# Nanobody variants against a DUF6894 domain-containing protein

Target, a DUF6894 domain-containing protein from Nitrobacteraceae: MQKFFFDMKDGVPHRDKVGIEFKTQSEAIDYCKEIVRHFRDESLRDDQDLEISVVNALGREVHRQFVHRQNDDGD

Starting nanobody, numbered sequentially along the chain: DVQLVESGGGLVQPGGSLRLSCVASQFIIEIFVTGWVRQAPGKGLEWVSEIKIGGNTNYADSVKGRFAISRDNAKNTLYLQMNRLKPEDTAVYYCARGNGPSLRNFYAGQGTQVTVSS

Predicted structure:
């Protein structure tokens, strides 16, 4: 089990101090995509600059995704 | 620091209703699996209900049809509506947050007492 943190940024960083345990990094990244889909479907937290970072236990960002922007995978 | 604060417990007669609340801090409730567990006097912990990201809910057979879990994401708050309460529902009720993508392993608050007695 590995722990991953889901930091949110909306102008000001909002660090996840809790984290979620997954077997693999791929599962944590898939979970981030599920969060983004949920927020989009519910029109929650609708700031166009809102971004989620997936951070591993060593403090390294392994994935980043804009919640409401289209084509945000490389920005 | 305290991540979960339960409230709404009390003494109620059989057949009555209570609504439990759980205010979460330090995490966003809707991106975690959360739910309720309870401990009756002299017994172990019993899983009661869960709500997952996306809103899917599950219940223990002993409460299905009587209890309803919900959340208010704007208030970062989890609820358990308990209807048609029975003496067997007497327990300390804990709000739980999964350490992984399920409540198999969890962090729990301090609990709120529910007593169902005439």
């Amino acid at each position: 089990m590995q722990k991953f943190f889901f930091d949110m940024k909306d102008g000001v960083p909002h660090r996840d101090k809790v984290g979620i345990e997954f077997k693999t990094q791929s599962e944590a990244i898939d979970y981030c995509k599920e969060i983004v889909r949920h927020f989009r479907d519910e029109s929650l937290r609708d700031d166009q600059d809102l971004e989620i970072s997936v951070v591993n236990a060593l403090g390294r960002e392994v994935h980043r995704q804009f919640v409401h922007r289209q084509n945000d995978d490389g920005d | 620091d305290v991540q979960l604060v339960e409230s709404g417990g009390g003494l109620v007669q059989p057949g009555g209703s209570l609504r439990l609340s759980c205010v979460a801090s330090q995490f966003i409730i809707e991106i975690f699996v959360t739910g309720w567990v309870r401990q009756a006097p002299g017994k172990g912990l019993e899983w009661v209900s869960e709500i997952k990201i996306g809103g899917n809910t599950n219940y223990a057979d002993s409460v299905k049809g009587r209890f309803a879990i919900s959340r208010d994401n704007a208030k970062n708050t989890l609820y358990l509506q308990m209807n048609r309460l029975k003496p067997e529902d007497t327990a300390v009720y804990y709000c739980a947050r999964g350490n992984g993508p399920s409540l198999r392993n969890f962090y729990a608050g301090q609990g709120t007492q529910v007593t169902v007695s005439s």

All structures and binding outcomes here were predicted computationally, not measured.

Variant 1. I28L and F32Y in CDR1, together with I53L in CDR2, were predicted to be strongly beneficial, and this variant became the current lead. Binder Tyr32 kept the phenylalanine's packing against target Val18, Gly19 and Ile20, and added hydrogen bonds to target Asp16 and the Gly19 backbone. Both leucines kept their predecessors' target partners: Met8 for Leu28, and helix residues Tyr31, Glu34, Ile35 and His38 for Leu53. The new hydroxyl offered a plausible explanation, but no substitution was tested alone.

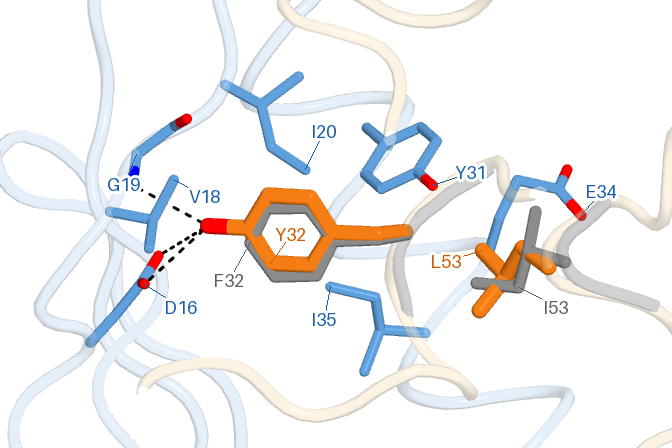
F32Y and I53L near target Asp16, Gly19, Tyr31 and Ile35, with old side chains in gray, new ones in orange and target residues in blue. Throughout, dashed lines are the polar contacts of just the one model drawn; the text counts only contacts that most of the models share.

Variant 2. N99D gave a large predicted loss. Binder residue 99 lay along a target strand, and both asparagine and aspartate made a backbone-to-backbone hydrogen bond with target Glu21. Since that bond survived, the cost may have come from placing a negative charge near the glutamate.

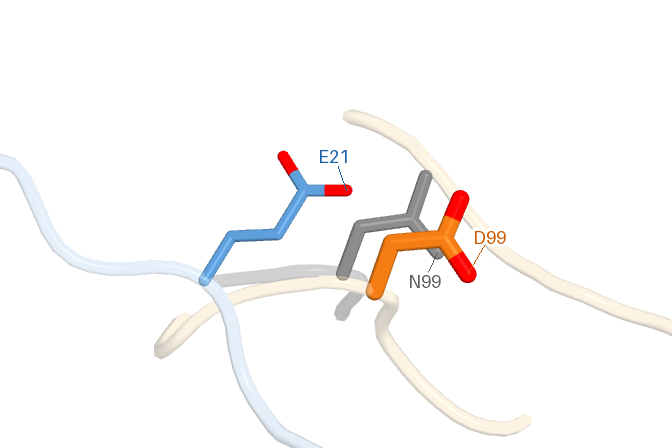
N99D beside target Glu21.

Variant 3. I31T, in CDR1, was predicted to bind far worse. Like the isoleucine, binder Thr31 touched target Ile35 and Phe39 and hydrogen-bonded through its backbone to target Tyr31. Elsewhere, binder Leu53 lost target His38, while binder Arg71 gained a hydrogen bond to it. A smaller, polar side chain probably suited this hydrophobic patch poorly.

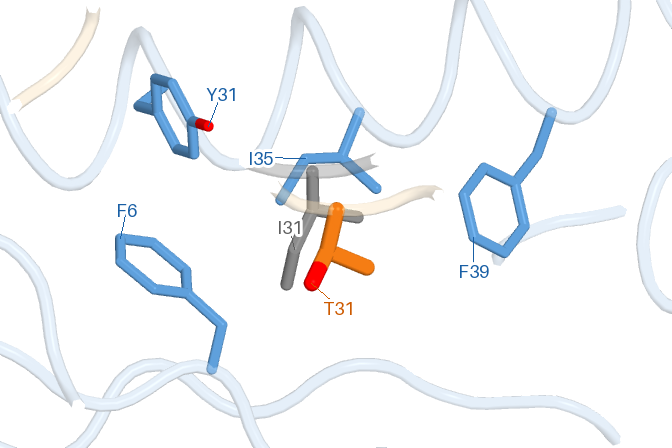
I31T among target Phe6, Tyr31, Ile35 and Phe39.

Variant 4. L28R, G100Y and P101M were predicted to be strongly deleterious. The variant could not be placed reliably on the target, so its contacts were unknown. In the current lead, binder Leu28 rested on target Met8 and binder Pro101 on target Phe22, while binder Gly100 grazed target Ile20 and Glu21. Added charge, added bulk or the loss of proline's rigidity could each have contributed.

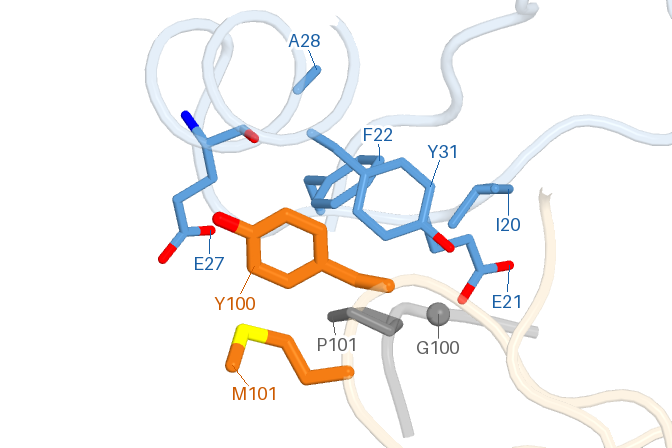
G100Y and P101M, laid onto the earlier design's pose, near target Ile20, Glu21, Phe22 and Tyr31.

Variant 5. Q26H, L28W and I31V, all in CDR1, produced a large predicted loss. Binder Trp28 reached beyond target Met8 to Asp10, His14 and Arg45, while binder His26 stayed peripheral. Binder Val31 exchanged target Phe39 for Met8, and binder Pro101 lost target Phe22. The tryptophan's wider reach did not rescue a combination that apparently disturbed existing hydrophobic packing.

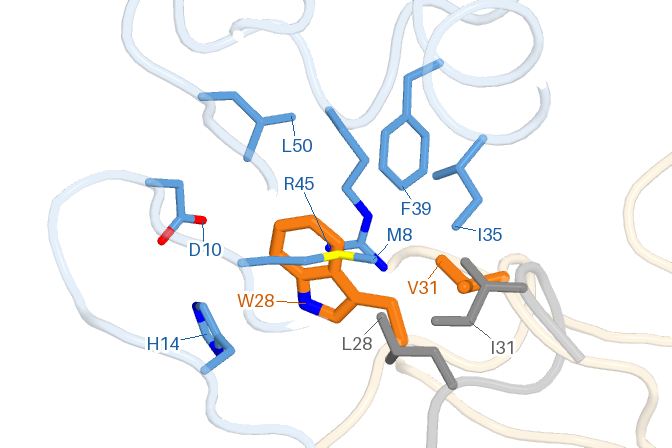
I31V and L28W with target Met8, Asp10, His14, Ile35, Phe39 and Arg45.

Variant 6. L53Y and G54S, in CDR2, were predicted to be beneficial, and both were carried into the current lead. Binder Tyr53 packed against target Tyr31, Glu34 and Ile35, giving up the leucine's His38 contact but adding a hydrogen bond to Glu34. Binder Ser54 made a backbone hydrogen bond to target His38, which glycine had only brushed. Binder Glu30 also reached target Arg45, and binder Ile31 traded target Phe39 for Phe6 and Met8. A ring with a polar tip plausibly suited this partly hydrophobic, partly charged helix face, although the two substitutions were not separated.

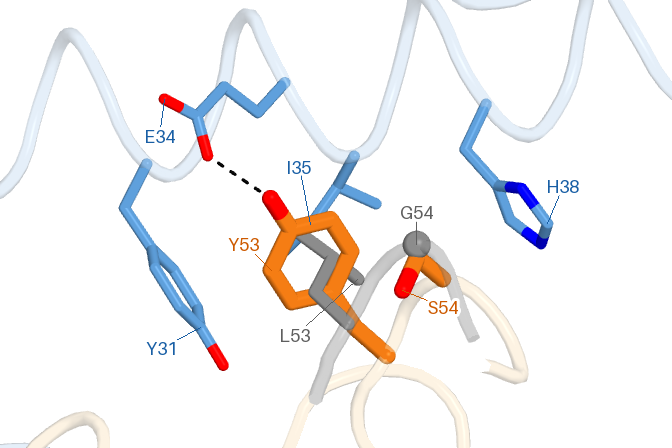
L53Y and G54S against target Tyr31, Glu34, Ile35 and His38.

Variant 7. N99G was predicted to bind far worse. No reliable complex emerged, whereas binder Asn99 had paired its backbone with that of target Glu21. Glycine can form the same bond, so its flexibility or missing side chain may have left this segment less well organized for pairing.

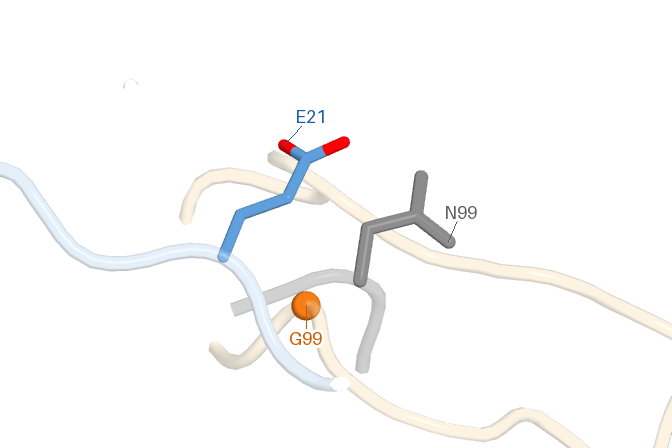
N99G, laid onto the earlier design's pose, beside target Glu21.

Variant 8. Q26G, in CDR1, was predicted to be deleterious. In the current lead, binder Gln26 shared a backbone hydrogen bond with target Lys17. Glycine kept it, and binder Val2 gained contact with target Lys17 and Val18. The contacts did not explain the loss, though a looser CDR1 was one possibility.

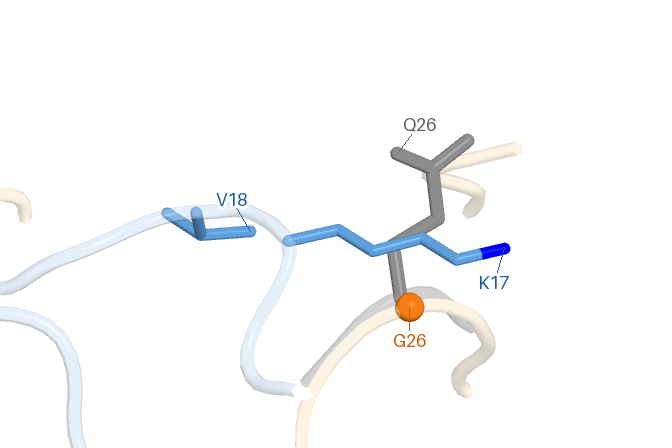
Q26G next to target Lys17 and Val18.

Variant 9. Y53I, S54N and N99E led to a large predicted loss. Binder Ile53 lacked the tyrosine's hydrogen bond to target Glu34 and took over the backbone bond to target His38, leaving binder Asn54 with little contact. Binder Glu99 stayed paired with target Glu21, but binder Gln26 lost its bond to target Lys17. Either the rearranged helix contacts or the acid at position 99, echoing N99D, could have been responsible.

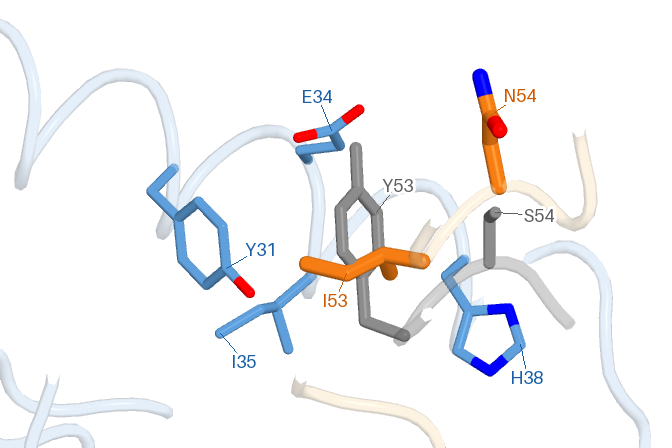
Y53I and S54N with target Tyr31, Glu34, Ile35 and His38.

Variant 10. S54T with G100W was predicted to be strongly deleterious. Binder Thr54 preserved the backbone bond to target His38, and binder Trp100 lay against target Glu21 and Phe22, making more contact than glycine had. Binder Glu30 no longer packed against target Arg45. The indole's bulk or threonine's branching may have fitted poorly, but the contacts did not settle which.

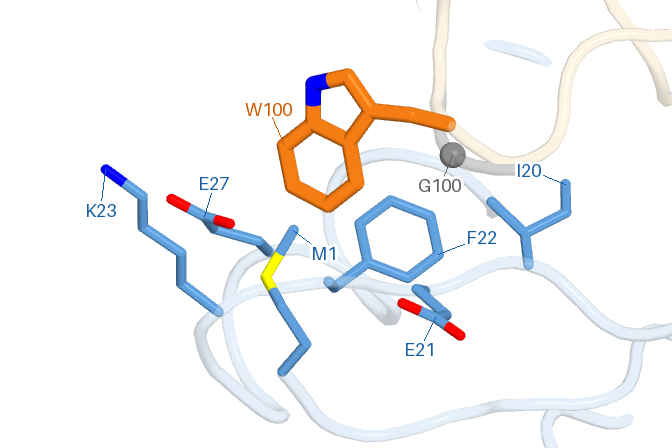
G100W near target Ile20, Glu21, Phe22 and Lys23.

Variant 11. P101L was predicted to bind much worse. Binder Leu101 touched target Phe22 and Tyr31, just as proline did in the current lead. With the partners unchanged, proline's advantage may have lain in its compact ring or its restraint of the backbone near the strand pairing.

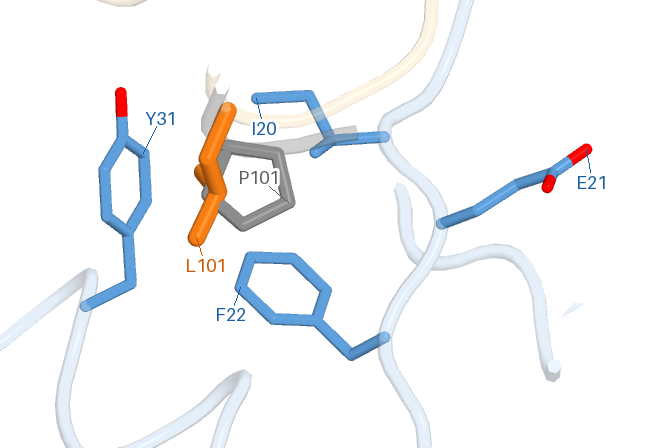
P101L beside target Ile20, Glu21, Phe22 and Tyr31.

Variant 12. Q26G, Y53L and N99E together gave a large predicted loss. Binder Gly26 lost the backbone bond to target Lys17, and binder Leu53 stayed on the helix without a hydrogen bond to target Glu34. Binder Glu99 kept its backbone pairing but brought its charge close to that of target Glu21. This supported the repulsion suspected for N99D, although Q26G had also been unfavorable alone.

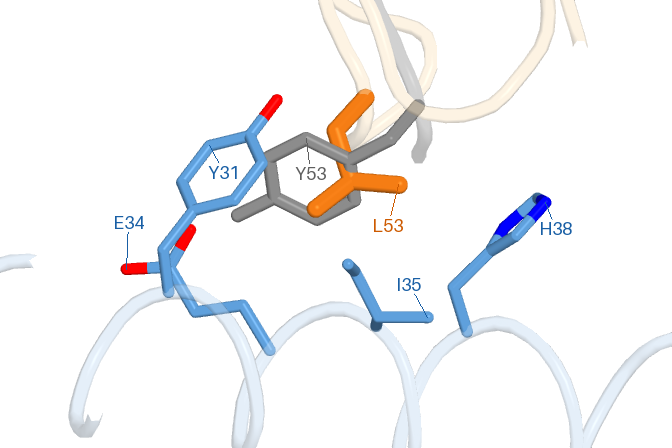
Y53L against target Tyr31, Glu34, Ile35 and His38.

Variant 13. Y32F, S54K and N99E were predicted to be highly deleterious. The modelled complex was too uncertain for contacts to be assigned. Phenylalanine removed the hydroxyl through which binder Tyr32 had engaged target Asp16 and Gly19, while the other substitutions put charges at positions that had faced target His38 and Glu21. Any of the three might have mattered.

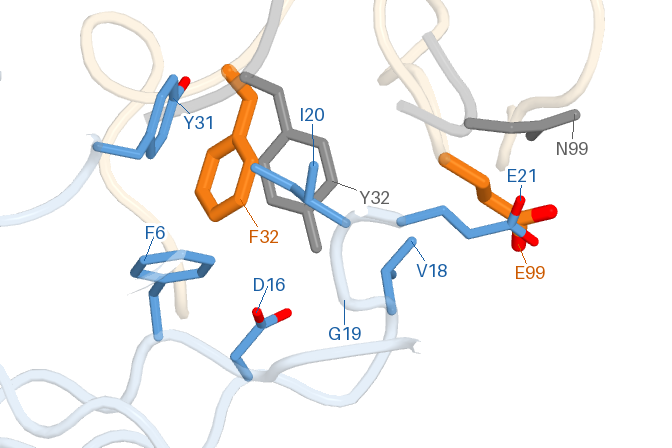
Y32F and N99E with target Asp16, Val18, Gly19, Ile20 and Glu21.

Variant 14. G100S was predicted to bind far worse. Like glycine, binder Ser100 only skimmed target Ile20 and Glu21. Binder Pro101 gained contact with target Ile20, and binder Glu30 lost its packing against target Arg45, as in variant 10. These small shifts did not clearly explain so large a loss. Serine may have added a polar group without finding it a partner.

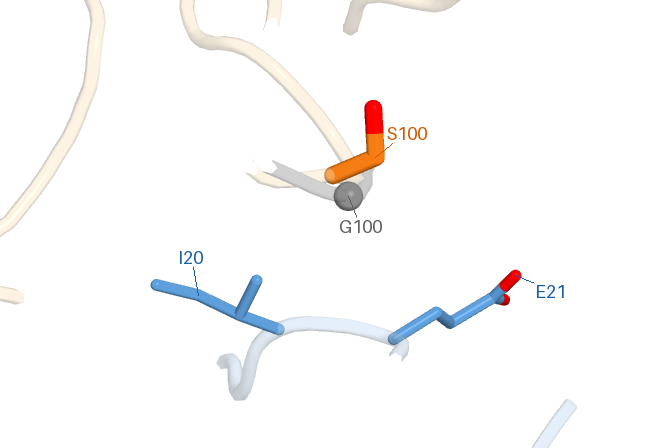
G100S near target Ile20 and Glu21.

Variant 15. E30R in CDR1 and Y53L in CDR2 resulted in a predicted loss. Binder Glu30 had formed a salt bridge with target Arg45. Arg30 instead paired with target Glu42 and hydrogen-bonded to the target His38 backbone, while still touching target Phe39. Binder Leu53 kept the helix packing but lost the bond to target Glu34. The replacement salt bridge apparently did not offset the combined cost.

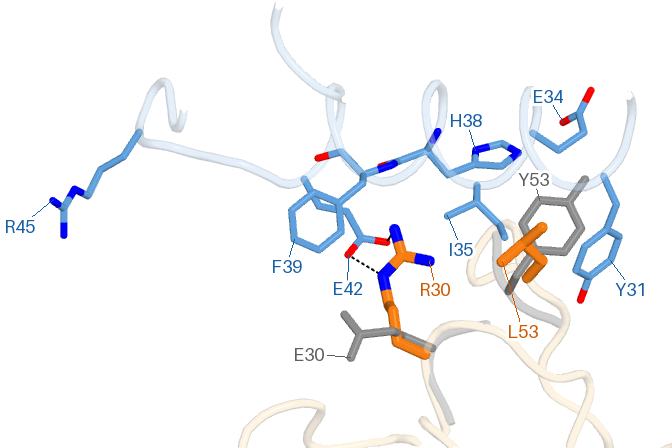
Y53L and E30R with target Glu34, His38, Phe39, Glu42 and Arg45.

Variant 16. F27M and V33W in CDR1, with G55Y in CDR2, were predicted to be strongly deleterious. Binder Met27 remained on target Val18, and binder Trp33, like valine, hardly reached target Tyr31. Binder Tyr55 met target Leu44, where glycine had no consistent partner. The contacts offered no clear cause, though the two added aromatic rings may have strained the binder's own loops.

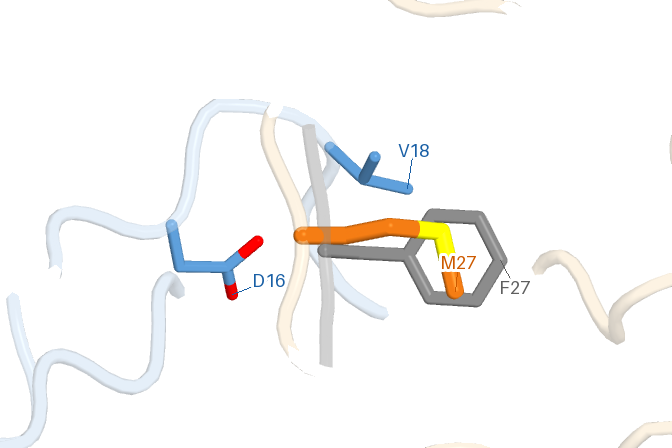
F27M beside target Asp16 and Val18.

Variant 17. With Q26H, F27L and Y32Q, the nanobody was predicted to bind far worse. Binder His26 kept the backbone bond to target Lys17 and added packing there, and binder Leu27 stayed on target Val18. Binder Gln32 retained the bond to target Gly19 and contact with Ile20, but lost the Asp16 bond and the packing across Asp16, Val18 and Gly19. Loss of the tyrosine ring seemed the likeliest cause, although it was not isolated.

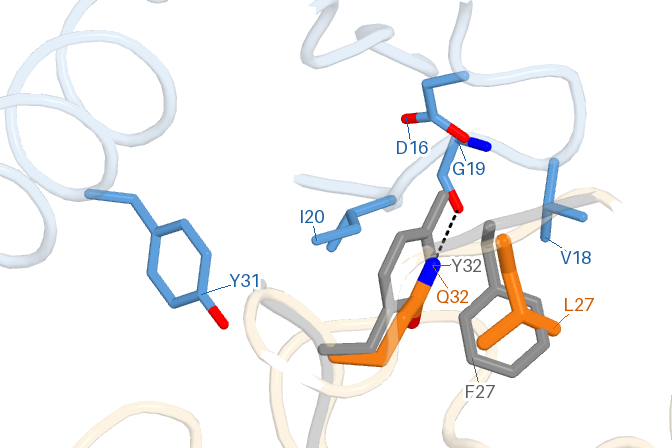
Y32Q and F27L among target Asp16, Val18, Gly19 and Ile20.

Variant 18. E30S and Y53G brought a large predicted loss. No dependable binding arrangement was obtained. The substitutions removed both the binder carboxylate that had paired with target Arg45 and the ring that had covered target Tyr31, Glu34 and Ile35. Together they probably left too little support on the helical side of the site.

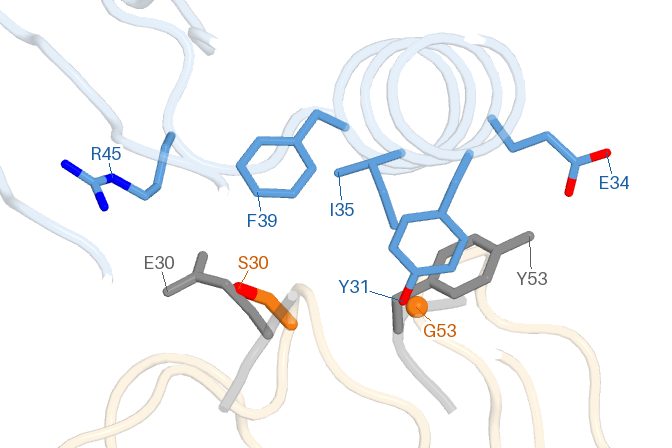
Y53G and E30S with target Tyr31, Glu34, Ile35, Phe39 and Arg45.

Variant 19. G100I gave a predicted gain and joined the current lead. Binder Ile100 packed against target Glu21, which glycine had scarcely touched. Binder Pro101 also reached target Ile20, but that had happened with the unfavorable G100S too, so it was not a sufficient explanation. A medium-sized, branched hydrophobic side chain may have covered the glutamate's aliphatic portion and steadied the backbone. Serine was perhaps too small and polar, and the aromatics, tested only in combinations, perhaps too large.

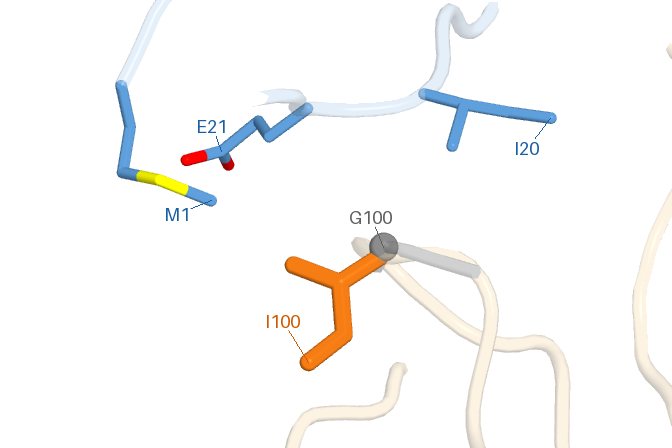
G100I near target Met1, Ile20 and Glu21.

Variant 19 was the best design overall, carrying I28L, F32Y, I53Y, G54S and G100I relative to the start. It was predicted to bind far better than the starting nanobody, and its interface was modelled with confidence.

Final sequence: DVQLVESGGGLVQPGGSLRLSCVASQFLIEIYVTGWVRQAPGKGLEWVSEIKYSGNTNYADSVKGRFAISRDNAKNTLYLQMNRLKPEDTAVYYCARGNIPSLRNFYAGQGTQVTVSS

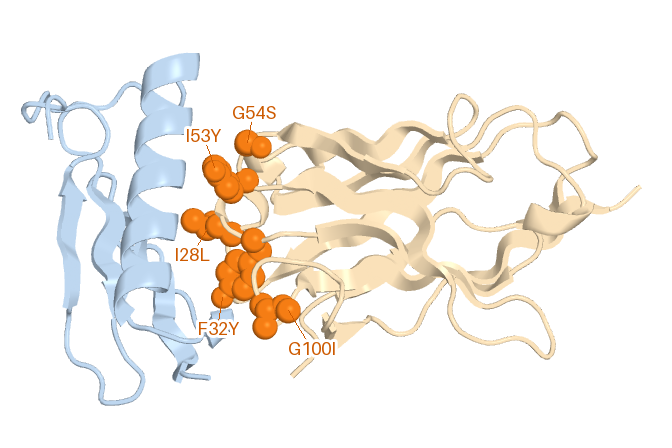
The final complex, with the target in pale blue, the binder in pale orange and side chains that differ from the start as orange spheres.

The predictions favored a binder that engaged a loop, a strand and a helix of this target together. At the loop, they favored tyrosine at binder position 32, with its ring over target Val18 to Ile20 and its hydroxyl bonded to Asp16 and Gly19. Binder Phe27 and Arg97 also covered target Val18, and binder Gln26 paired with the target Lys17 backbone. Along the strand, they favored neutral Asn99 for backbone pairing with target Glu21, followed by aliphatic Ile100 and by Pro101, which lay against target Ile20, Phe22 and Tyr31.

Toward the helix, the favored binder had hydrophobic Ile31 against target Phe6, Met8 and Ile35, with Leu28 also on Met8 and acidic Glu30 paired with target Arg45. Aromatic Tyr53 of the binder covered target Tyr31, Glu34, Ile35 and His38, with small Ser54 alongside. In the final model Tyr53 bonded through its backbone to His38 and no longer bonded to Glu34, so its packing was the more consistent feature.

Single substitutions argued against aspartate or glycine at binder position 99, small polar residues at 31 and 100, leucine at 101 and glycine at 26. Combined substitutions argued, less directly, against large or charged residues at 28, aromatics at 100 and removal of either tyrosine at 32 or 53. Extra contacts alone did not reliably improve predicted binding.